The target is the REDY-like protein HapK from Pseudomonadota: MPKFLLIAINGPTDGEGDEAAYNEWYDQVHAVDLMSVEGARSVRRFKVEAQNRIDKPYVNVTEIEGESAEAVMKELAEKASTFSDKIDRSSSVFILGREITKSV

The starting binder was a nanobody, numbered sequentially along its chain: QVQLVESGGGLVQAGGSLRLSCAASRRLNFGEAVAWFRQAPGKEREFVAKIILIIDKTTYGDSVKGRFTISRDNAEYLVYLQMDSLKPEDTAVYYCAAGNVLLGLEEEGDLDYWGQGTQVTVSS

Predicted complex (target, then binder):
Amino acid sequence: MPKFLLIAINGPTDGEGDEAAYNEWYDQVHAVDLMSVEGARSVRRFKVEAQNRIDKPYVNVTEIEGESAEAVMKELAEKASTFSDKIDRSSSVFILGREITKSV
Amino acid sequence: QVQLVESGGGLVQAGGSLRLSCAASRRLNFGEAVAWFRQAPGKEREFVAKIILIIDKTTYGDSVKGRFTISRDNAEYLVYLQMDSLKPEDTAVYYCAAGNVLLGLEEEGDLDYWGQGTQVTVSS
């Protein structure tokens, strides 16, 4: 089964308490929705410690097994489109990569 | 980068119809989705409709629901906005925009690429 990595890079809006609300929403709602995607194996979140081009404070990494990138993206579009009004949507980034190494 | 070009605008009487087209400079991939916005004189840009291409899911603003239909060409280079039962209140510059399929796409900040706009004028 092909393996994929979804990398999402984003962050909260700038209001008082928004970072706390953003992280709570991510951990309690969005991460759960990501794990509900067919073939999802893990969801892990990281705080950015260094970057040179994407000035956003958080990274999510989701491992997903699926038949194709298109099939995985369909599942994501249907199941993991939950949003919070505390997420800064401008310049949000995602990458869906297919694993191309054979070693595990 | 993708460039978007709207066409099909013009003058039409109330109750009439127009079909707008949005042409993309390359095939949009499954990580992208398309929305239409409009801006009437003296007002802010307003969400009109969106289509999430990978699942063919459409959503409409309340003021156009039931009268407008967003659709796409199977070649994936064109998105259409069919506008029926037009009213003078629909007079605006209409913009095609594209962005991250995983965002709401109903706010201006959700979209990464914008066309230049096409004028629609509905006379009473």
């Amino acid at each position: 089964m092909p393996k994929f990595l979804l990398i999402a890079i984003n962050g909260p809006t700038d209001g008082e308490g928004d970072e706390a609300a953003y992280n709570e929403w991510y951990d309690q709602v969005h991460a759960v929705d990501l794990m509900s995607v067919e073939g999802a194996r893990s969801v892990r979140r990281f705080k950015v410690e260094a970057q040179n081009r994407i000035d956003k404070p958080y990274v999510n990494v989701t491992e997903i097994e699926g038949e194709s990138a298109e099939a995985v993206m369909k599942e994501l579009a249907e199941k993991a489109s939950t949003f919070s009004d505390k997420i800064d949507r401008s310049s949000s980034v995602f990458i869906l990569g297919r694993e191309i190494t054979k070693s595990v | 980068q993708v460039q978007l070009v709207e066409s099909g605008g013009g003058l039409v009487q109330a109750g009439g119809s127009l079909r707008l087209s949005c042409a993309a400079s390359r095939r949009l991939n499954f990580g992208e989705a398309v929305a239409w916005f409009r801006q009437a004189p003296g007002k802010e840009r307003e969400f009109v409709a969106k289509i999430i291409l990978i699942i063919d899911k459409t959503t409409y603003g309340d003021s156009v629901k039931g009268r407008f239909t967003i659709s796409r060409d199977n070649a994936e280079y064109l998105v259409y906005l069919q506008m029926d039962s037009l009213k003078p209140e629909d007079t605006a510059v209409y913009y095609c925009a594209a962005g991250n399929v995983l965002l709401g796409l109903e706010e201006e900040g959700d979209l990464d690429y914008w066309g230049q706009g096409t004028q629609v004028t509905v006379s009473s």

The site on HapK combines a helical stretch from A69 to E78, loops carrying F83, D85 and R89, and the strand residues L6 and F94. All structures and effects described here were computed rather than measured.

Round 1 applied I54P/I55L/L102H to the starting design. The binder's I54 and I55, in CDR2, lay along the target helix, while L102, in CDR3, touched target M73, L76 and F94. The predicted effect was strongly negative. No reliable binding pose emerged, perhaps because histidine is too polar for that hydrophobic patch or proline distorted CDR2.

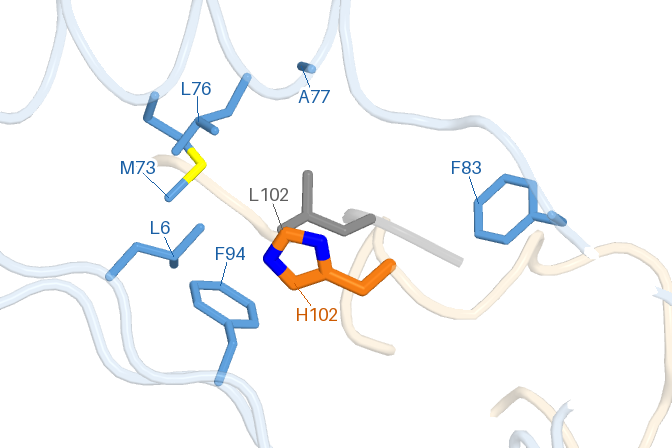
L102H overlaid on the earlier pose near target M73, L76 and F94, with the old side chain gray, the new one orange and target residues blue. In every panel, a dashed line is a polar contact in that particular model; a bond that most other predictions lack is treated as absent in the text.

Round 2, I54N/L102N, replaced the isoleucine against target E70 and K74 along with the same leucine. It was predicted to impair binding severely, leaving the placement uncertain. Asparagine is close to both in size, which suggests that polarity was the problem.

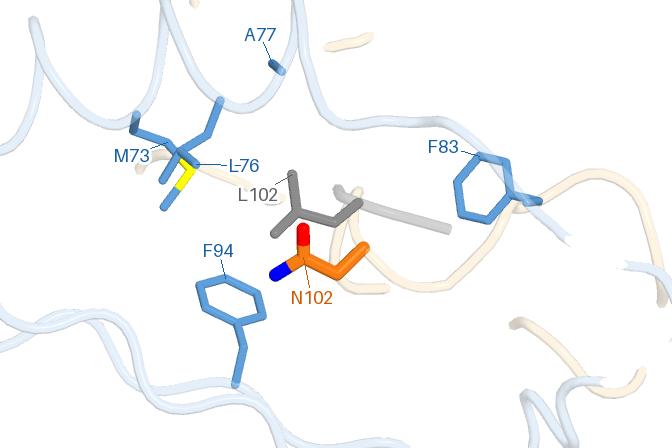
L102N overlaid on the earlier pose, beside target M73, L76 and F94.

In round 3, N100V/V101D/L102R changed consecutive CDR3 residues that all touched target F94. The modelled interface deteriorated sharply, with no dependable pose. Charges are costly to bury against an aromatic ring, a possible explanation.

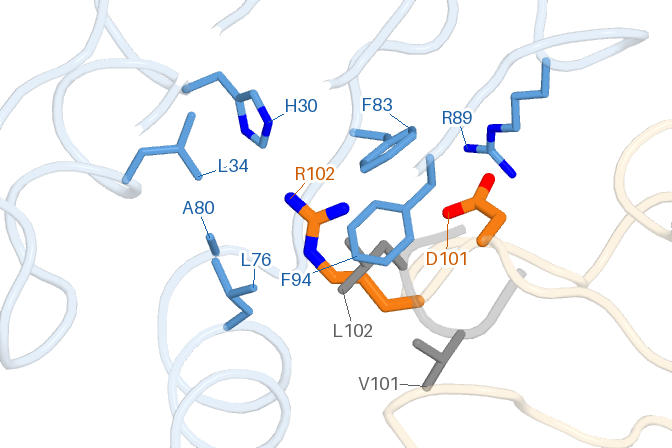
L102R and V101D with target L76, F83 and F94.

Round 4 tried F30Y/G31L/E107G. F30, in CDR1, rested on target A69, E70 and M73, while G31 grazed F94 and E107 grazed R89. The set was predicted to be highly deleterious. The binder could not be placed convincingly, possibly because the added hydroxyl or the leucine lacked room.

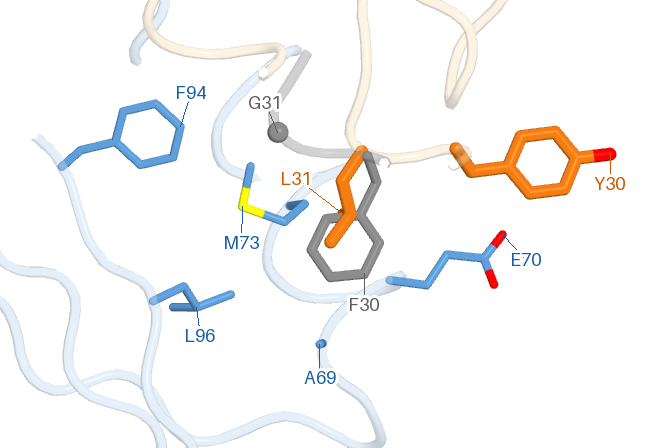
F30Y and G31L with target A69, E70, M73 and F94.

F30L/L102P, in round 5, altered two residues that shared target M73. The modelled interaction got weaker. L30 kept A69 and M73 but lost E70, and P102 met F83 and F94 instead of reaching M73 and L76. The smaller side chains probably covered the helix less well.

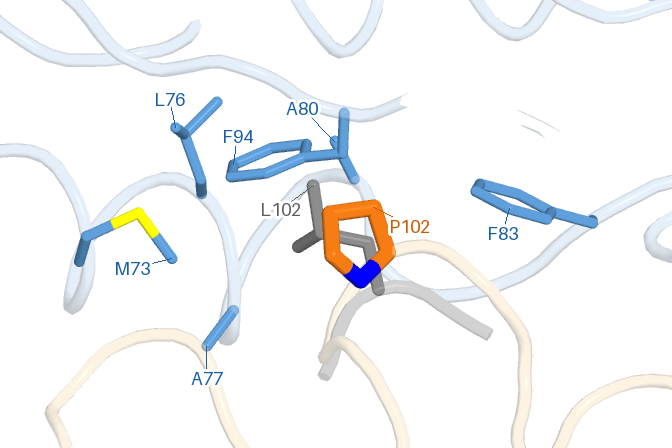
L102P with target M73, L76, F83 and F94.

Round 6 combined F30K/G31A/L103R, the last replacing a leucine that leaned on target R89. The predicted effect was negative. A31 settled against F94, but K30 only brushed the helix, R103 only brushed R89, S90 and S92, and the binder's I54 lost E70. Flexible, charged side chains seem poor substitutes for this packing.

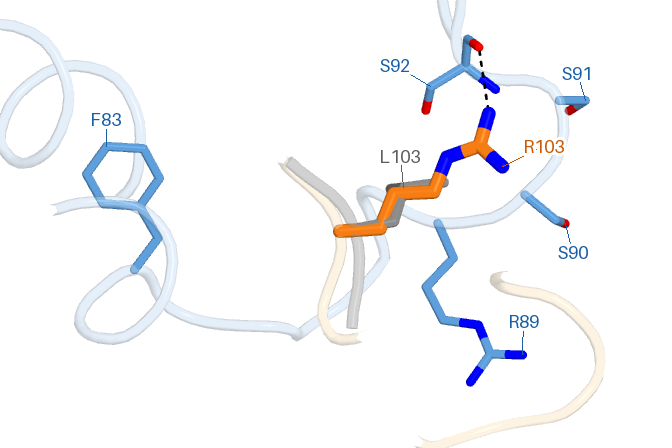
L103R with target R89, S90 and S92.

Round 7, G31L/L102K/G109A, changed the leucine on target M73, L76 and F94, plus glycines at the fringes of F94 and R89. It was predicted to impair binding greatly and gave no credible pose. Lysine would bring charge into the hydrophobic patch, and either glycine may have supplied needed flexibility.

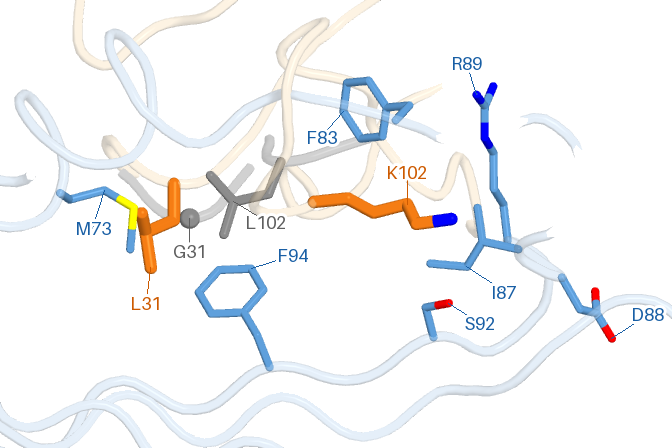
L102K and G31L overlaid on the earlier pose, near target M73, F83 and F94.

Round 8 made N100R/L102I, both at residues touching target F94. The modelled interaction became much weaker, and the pose was unresolved. Isoleucine is as hydrophobic as leucine, so its different branching or the new arginine may have been responsible.

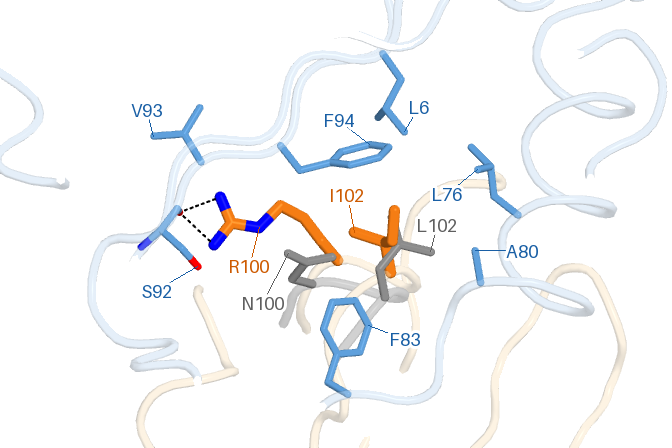
L102I and N100R with target L6, L76 and F94.

In round 9, L102A/G104S/E107S paired a change at that leucine with changes at two residues skimming target R89. The predicted effect was heavily negative, again without a trustworthy pose. Alanine would probably leave a gap where leucine had been.

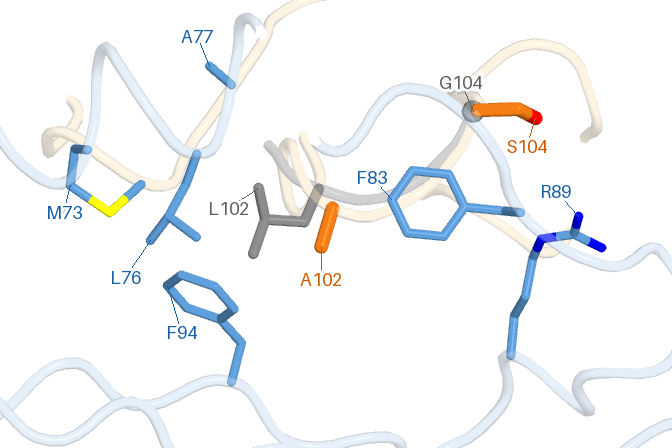
L102A and G104S with target M73, L76, R89 and F94.

Round 10 introduced I54V/N100F/L105G. I54 touched target E70 and K74, N100 touched F94, and L105 had no lasting contact. The modelled interface improved, and this became the running best. F100 spanned M73 and F94, V54 lay on M73 and K74, and the binder's L103 gained F94. An aromatic ring plausibly suits this hydrophobic surface better than an amide, though no substitution was tested alone.

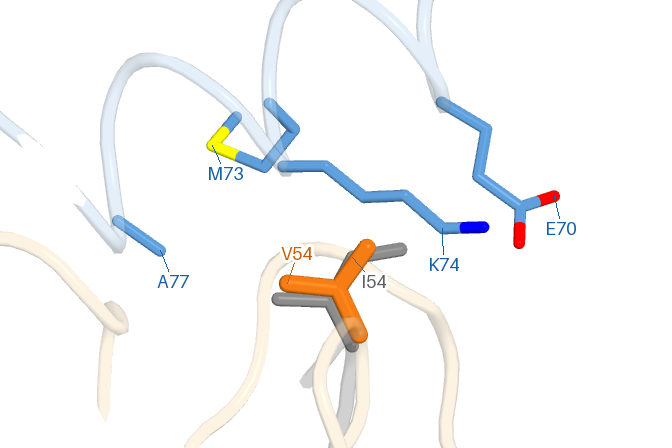
I54V with target E70, M73 and K74.

Round 11 added F30S/L103D to that design, replacing the ring on the target helix and the leucine on R89 and F94. Binding was predicted to suffer badly, and no clear pose remained. Aspartate might have paired with R89, but the loss of hydrophobic bulk likely mattered more.

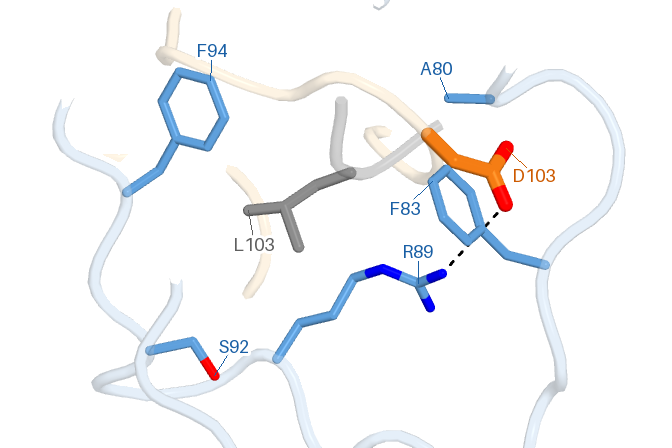
L103D with target F83, R89 and F94.

Round 12 was V54E/F100I/L102W. V54 and F100 shared target M73, and L102 now sat against L6, L76 and F94. The combination was predicted to be very deleterious, with no settled placement. Tryptophan may have been too large, and glutamate ill suited to methionine.

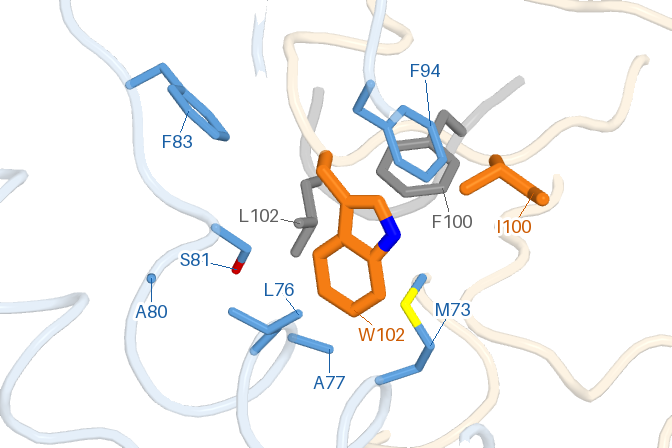
L102W and F100I with target M73, L76 and F94.

In round 13, V101P/E107R changed a valine on target M73 and a glutamate that by now formed a salt bridge with R89. The pair was predicted to be beneficial and was carried into the running best. P101 kept M73, while R107 formed a salt bridge with D85 and lay against R89 despite their like charges. The binder's L102 traded F94 for A77, and L103 gained F83 and a backbone hydrogen bond to R89. Proline may have steadied the loop, but its share cannot be separated from the arginine's.

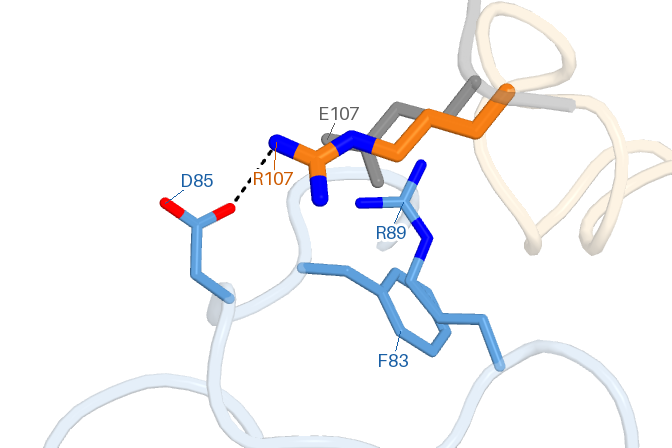
E107R with target F83, D85 and R89.

Round 14 tested I55F/F100T/L103F. I55 lay on target K74, A77 and E78, F100 on M73 and F94, and L103 among F83, R89, S92 and F94. The modelled interface deteriorated greatly and had no reliable pose. Threonine offers little of the lost ring's surface, and the new rings may have fitted poorly.

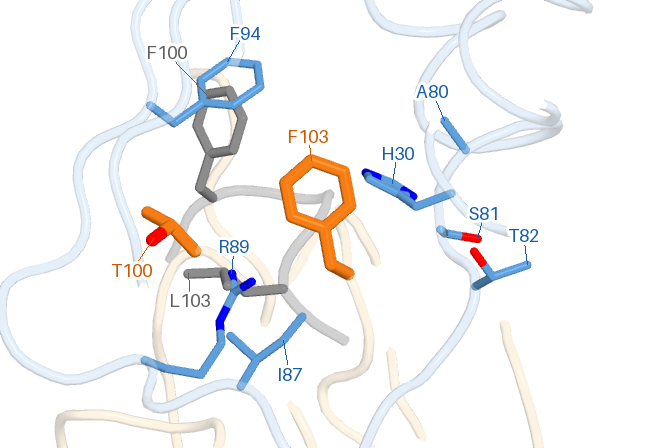
L103F and F100T with target R89 and F94.

Round 15, F100I/L103F/D110Y, revisited two of those positions and replaced an aspartate salt-bridged to target R89. The predicted effect was strongly negative. The pose shifted: I100 lost M73, F103 moved to A8 and I87, and Y110 touched R89 without the charge pairing. The binder's V54, I55 and P101 also lost helix contacts, suggesting that the disruption spread beyond CDR3.

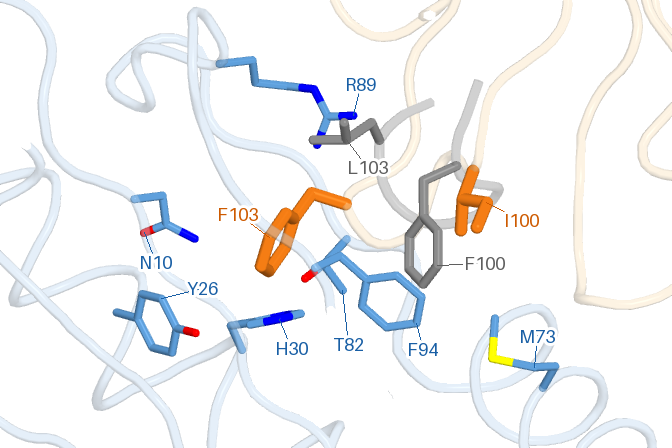
L103F and F100I with target M73, R89 and F94.

Round 16 brought I55S/F100Q/L103F, at residues on the target's helix, F94 and R89. The modelled interaction weakened greatly. S55 retained only K74, Q100 only F94, and F103 touched F83, I87 and R89 without the backbone hydrogen bond. The binder's V54 gained E70 and L102 regained F94, apparently too little to compensate.

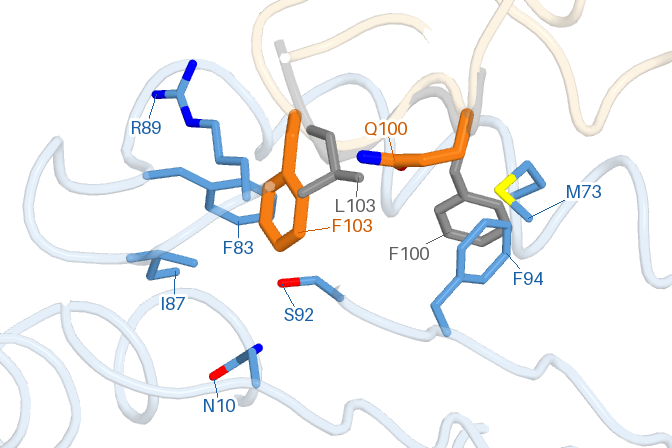
L103F and F100Q with target M73, F83, R89 and F94.

In round 17, F30I/I55R/F100W changed three residues resting on the target helix. It was predicted to impair binding severely, and the pose became uncertain. Arginine would sit near K74 as well as E78, and the other positions may be sensitive to shape, but no contacts were available to confirm a cause.

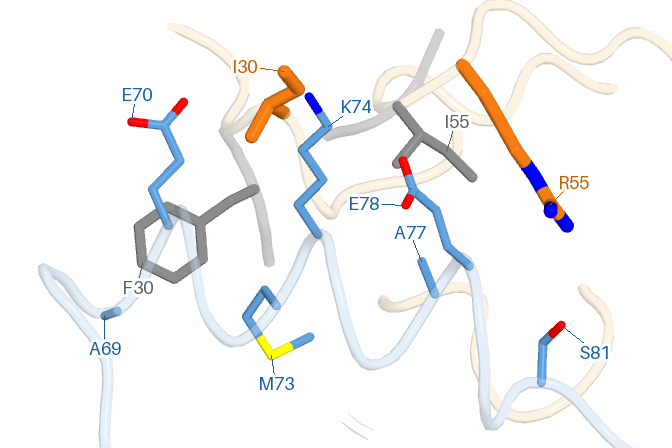
I55R and F30I with target M73, K74 and E78.

Round 18 made V54I/G109R/D110N. V54 touched target M73 and K74, G109 skimmed R89 and S90, and D110 paired with R89. The predicted effect was large and negative. I54 added E70, but R109 made only glancing contacts, N110 lost the salt bridge, and the binder's P101 and R107 slipped from M73 and R89, respectively. Removing a negative charge while adding a positive one near R89 is a likely cause.

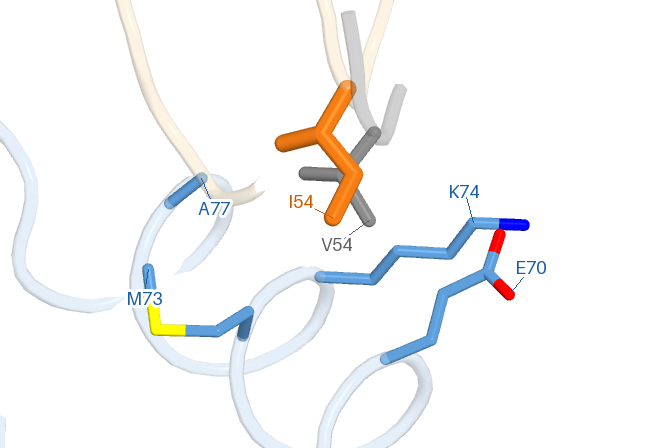
V54I with target E70, M73 and K74.

The best design overall came from round 13 and carried I54V/N100F/V101P/L105G/E107R. It was predicted to bind far better than the start, with moderate confidence in its interface.

Its sequence is: QVQLVESGGGLVQAGGSLRLSCAASRRLNFGEAVAWFRQAPGKEREFVAKIILVIDKTTYGDSVKGRFTISRDNAEYLVYLQMDSLKPEDTAVYYCAAGFPLLGGEREGDLDYWGQGTQVTVSS

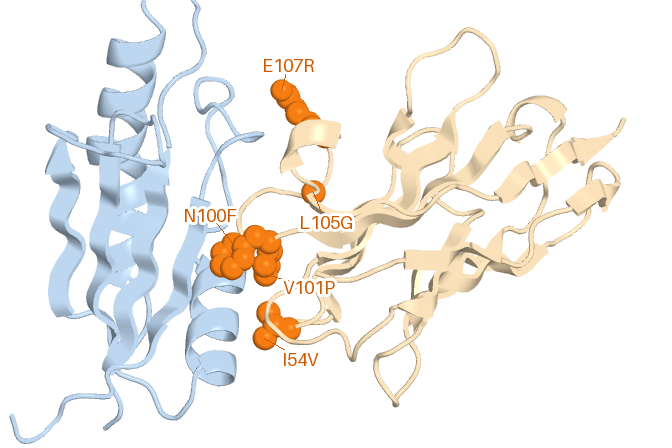
The final complex, with the target pale blue, the binder pale orange and side chains that differ from the start as orange spheres.

The predictions favor a binder that covers HapK's M73, L76 and F94 with well-fitted hydrophobic side chains. That means phenylalanine at binder positions 30 and 100, leucine at 102 and 103, and aliphatic residues at 54 and 55 along the helix, with proline accommodated at 101. At the charged edge, they favor aspartate at 110 for target R89 and arginine at 107 for target D85.

They disfavor polar or charged residues in the hydrophobic center, leucine at 31 and phenylalanine at 103. Every variant that replaced F30, L102 or L103 was predicted to do worse, even with similar chemistry. Since substitutions always came in groups, these single-position preferences remain inferences.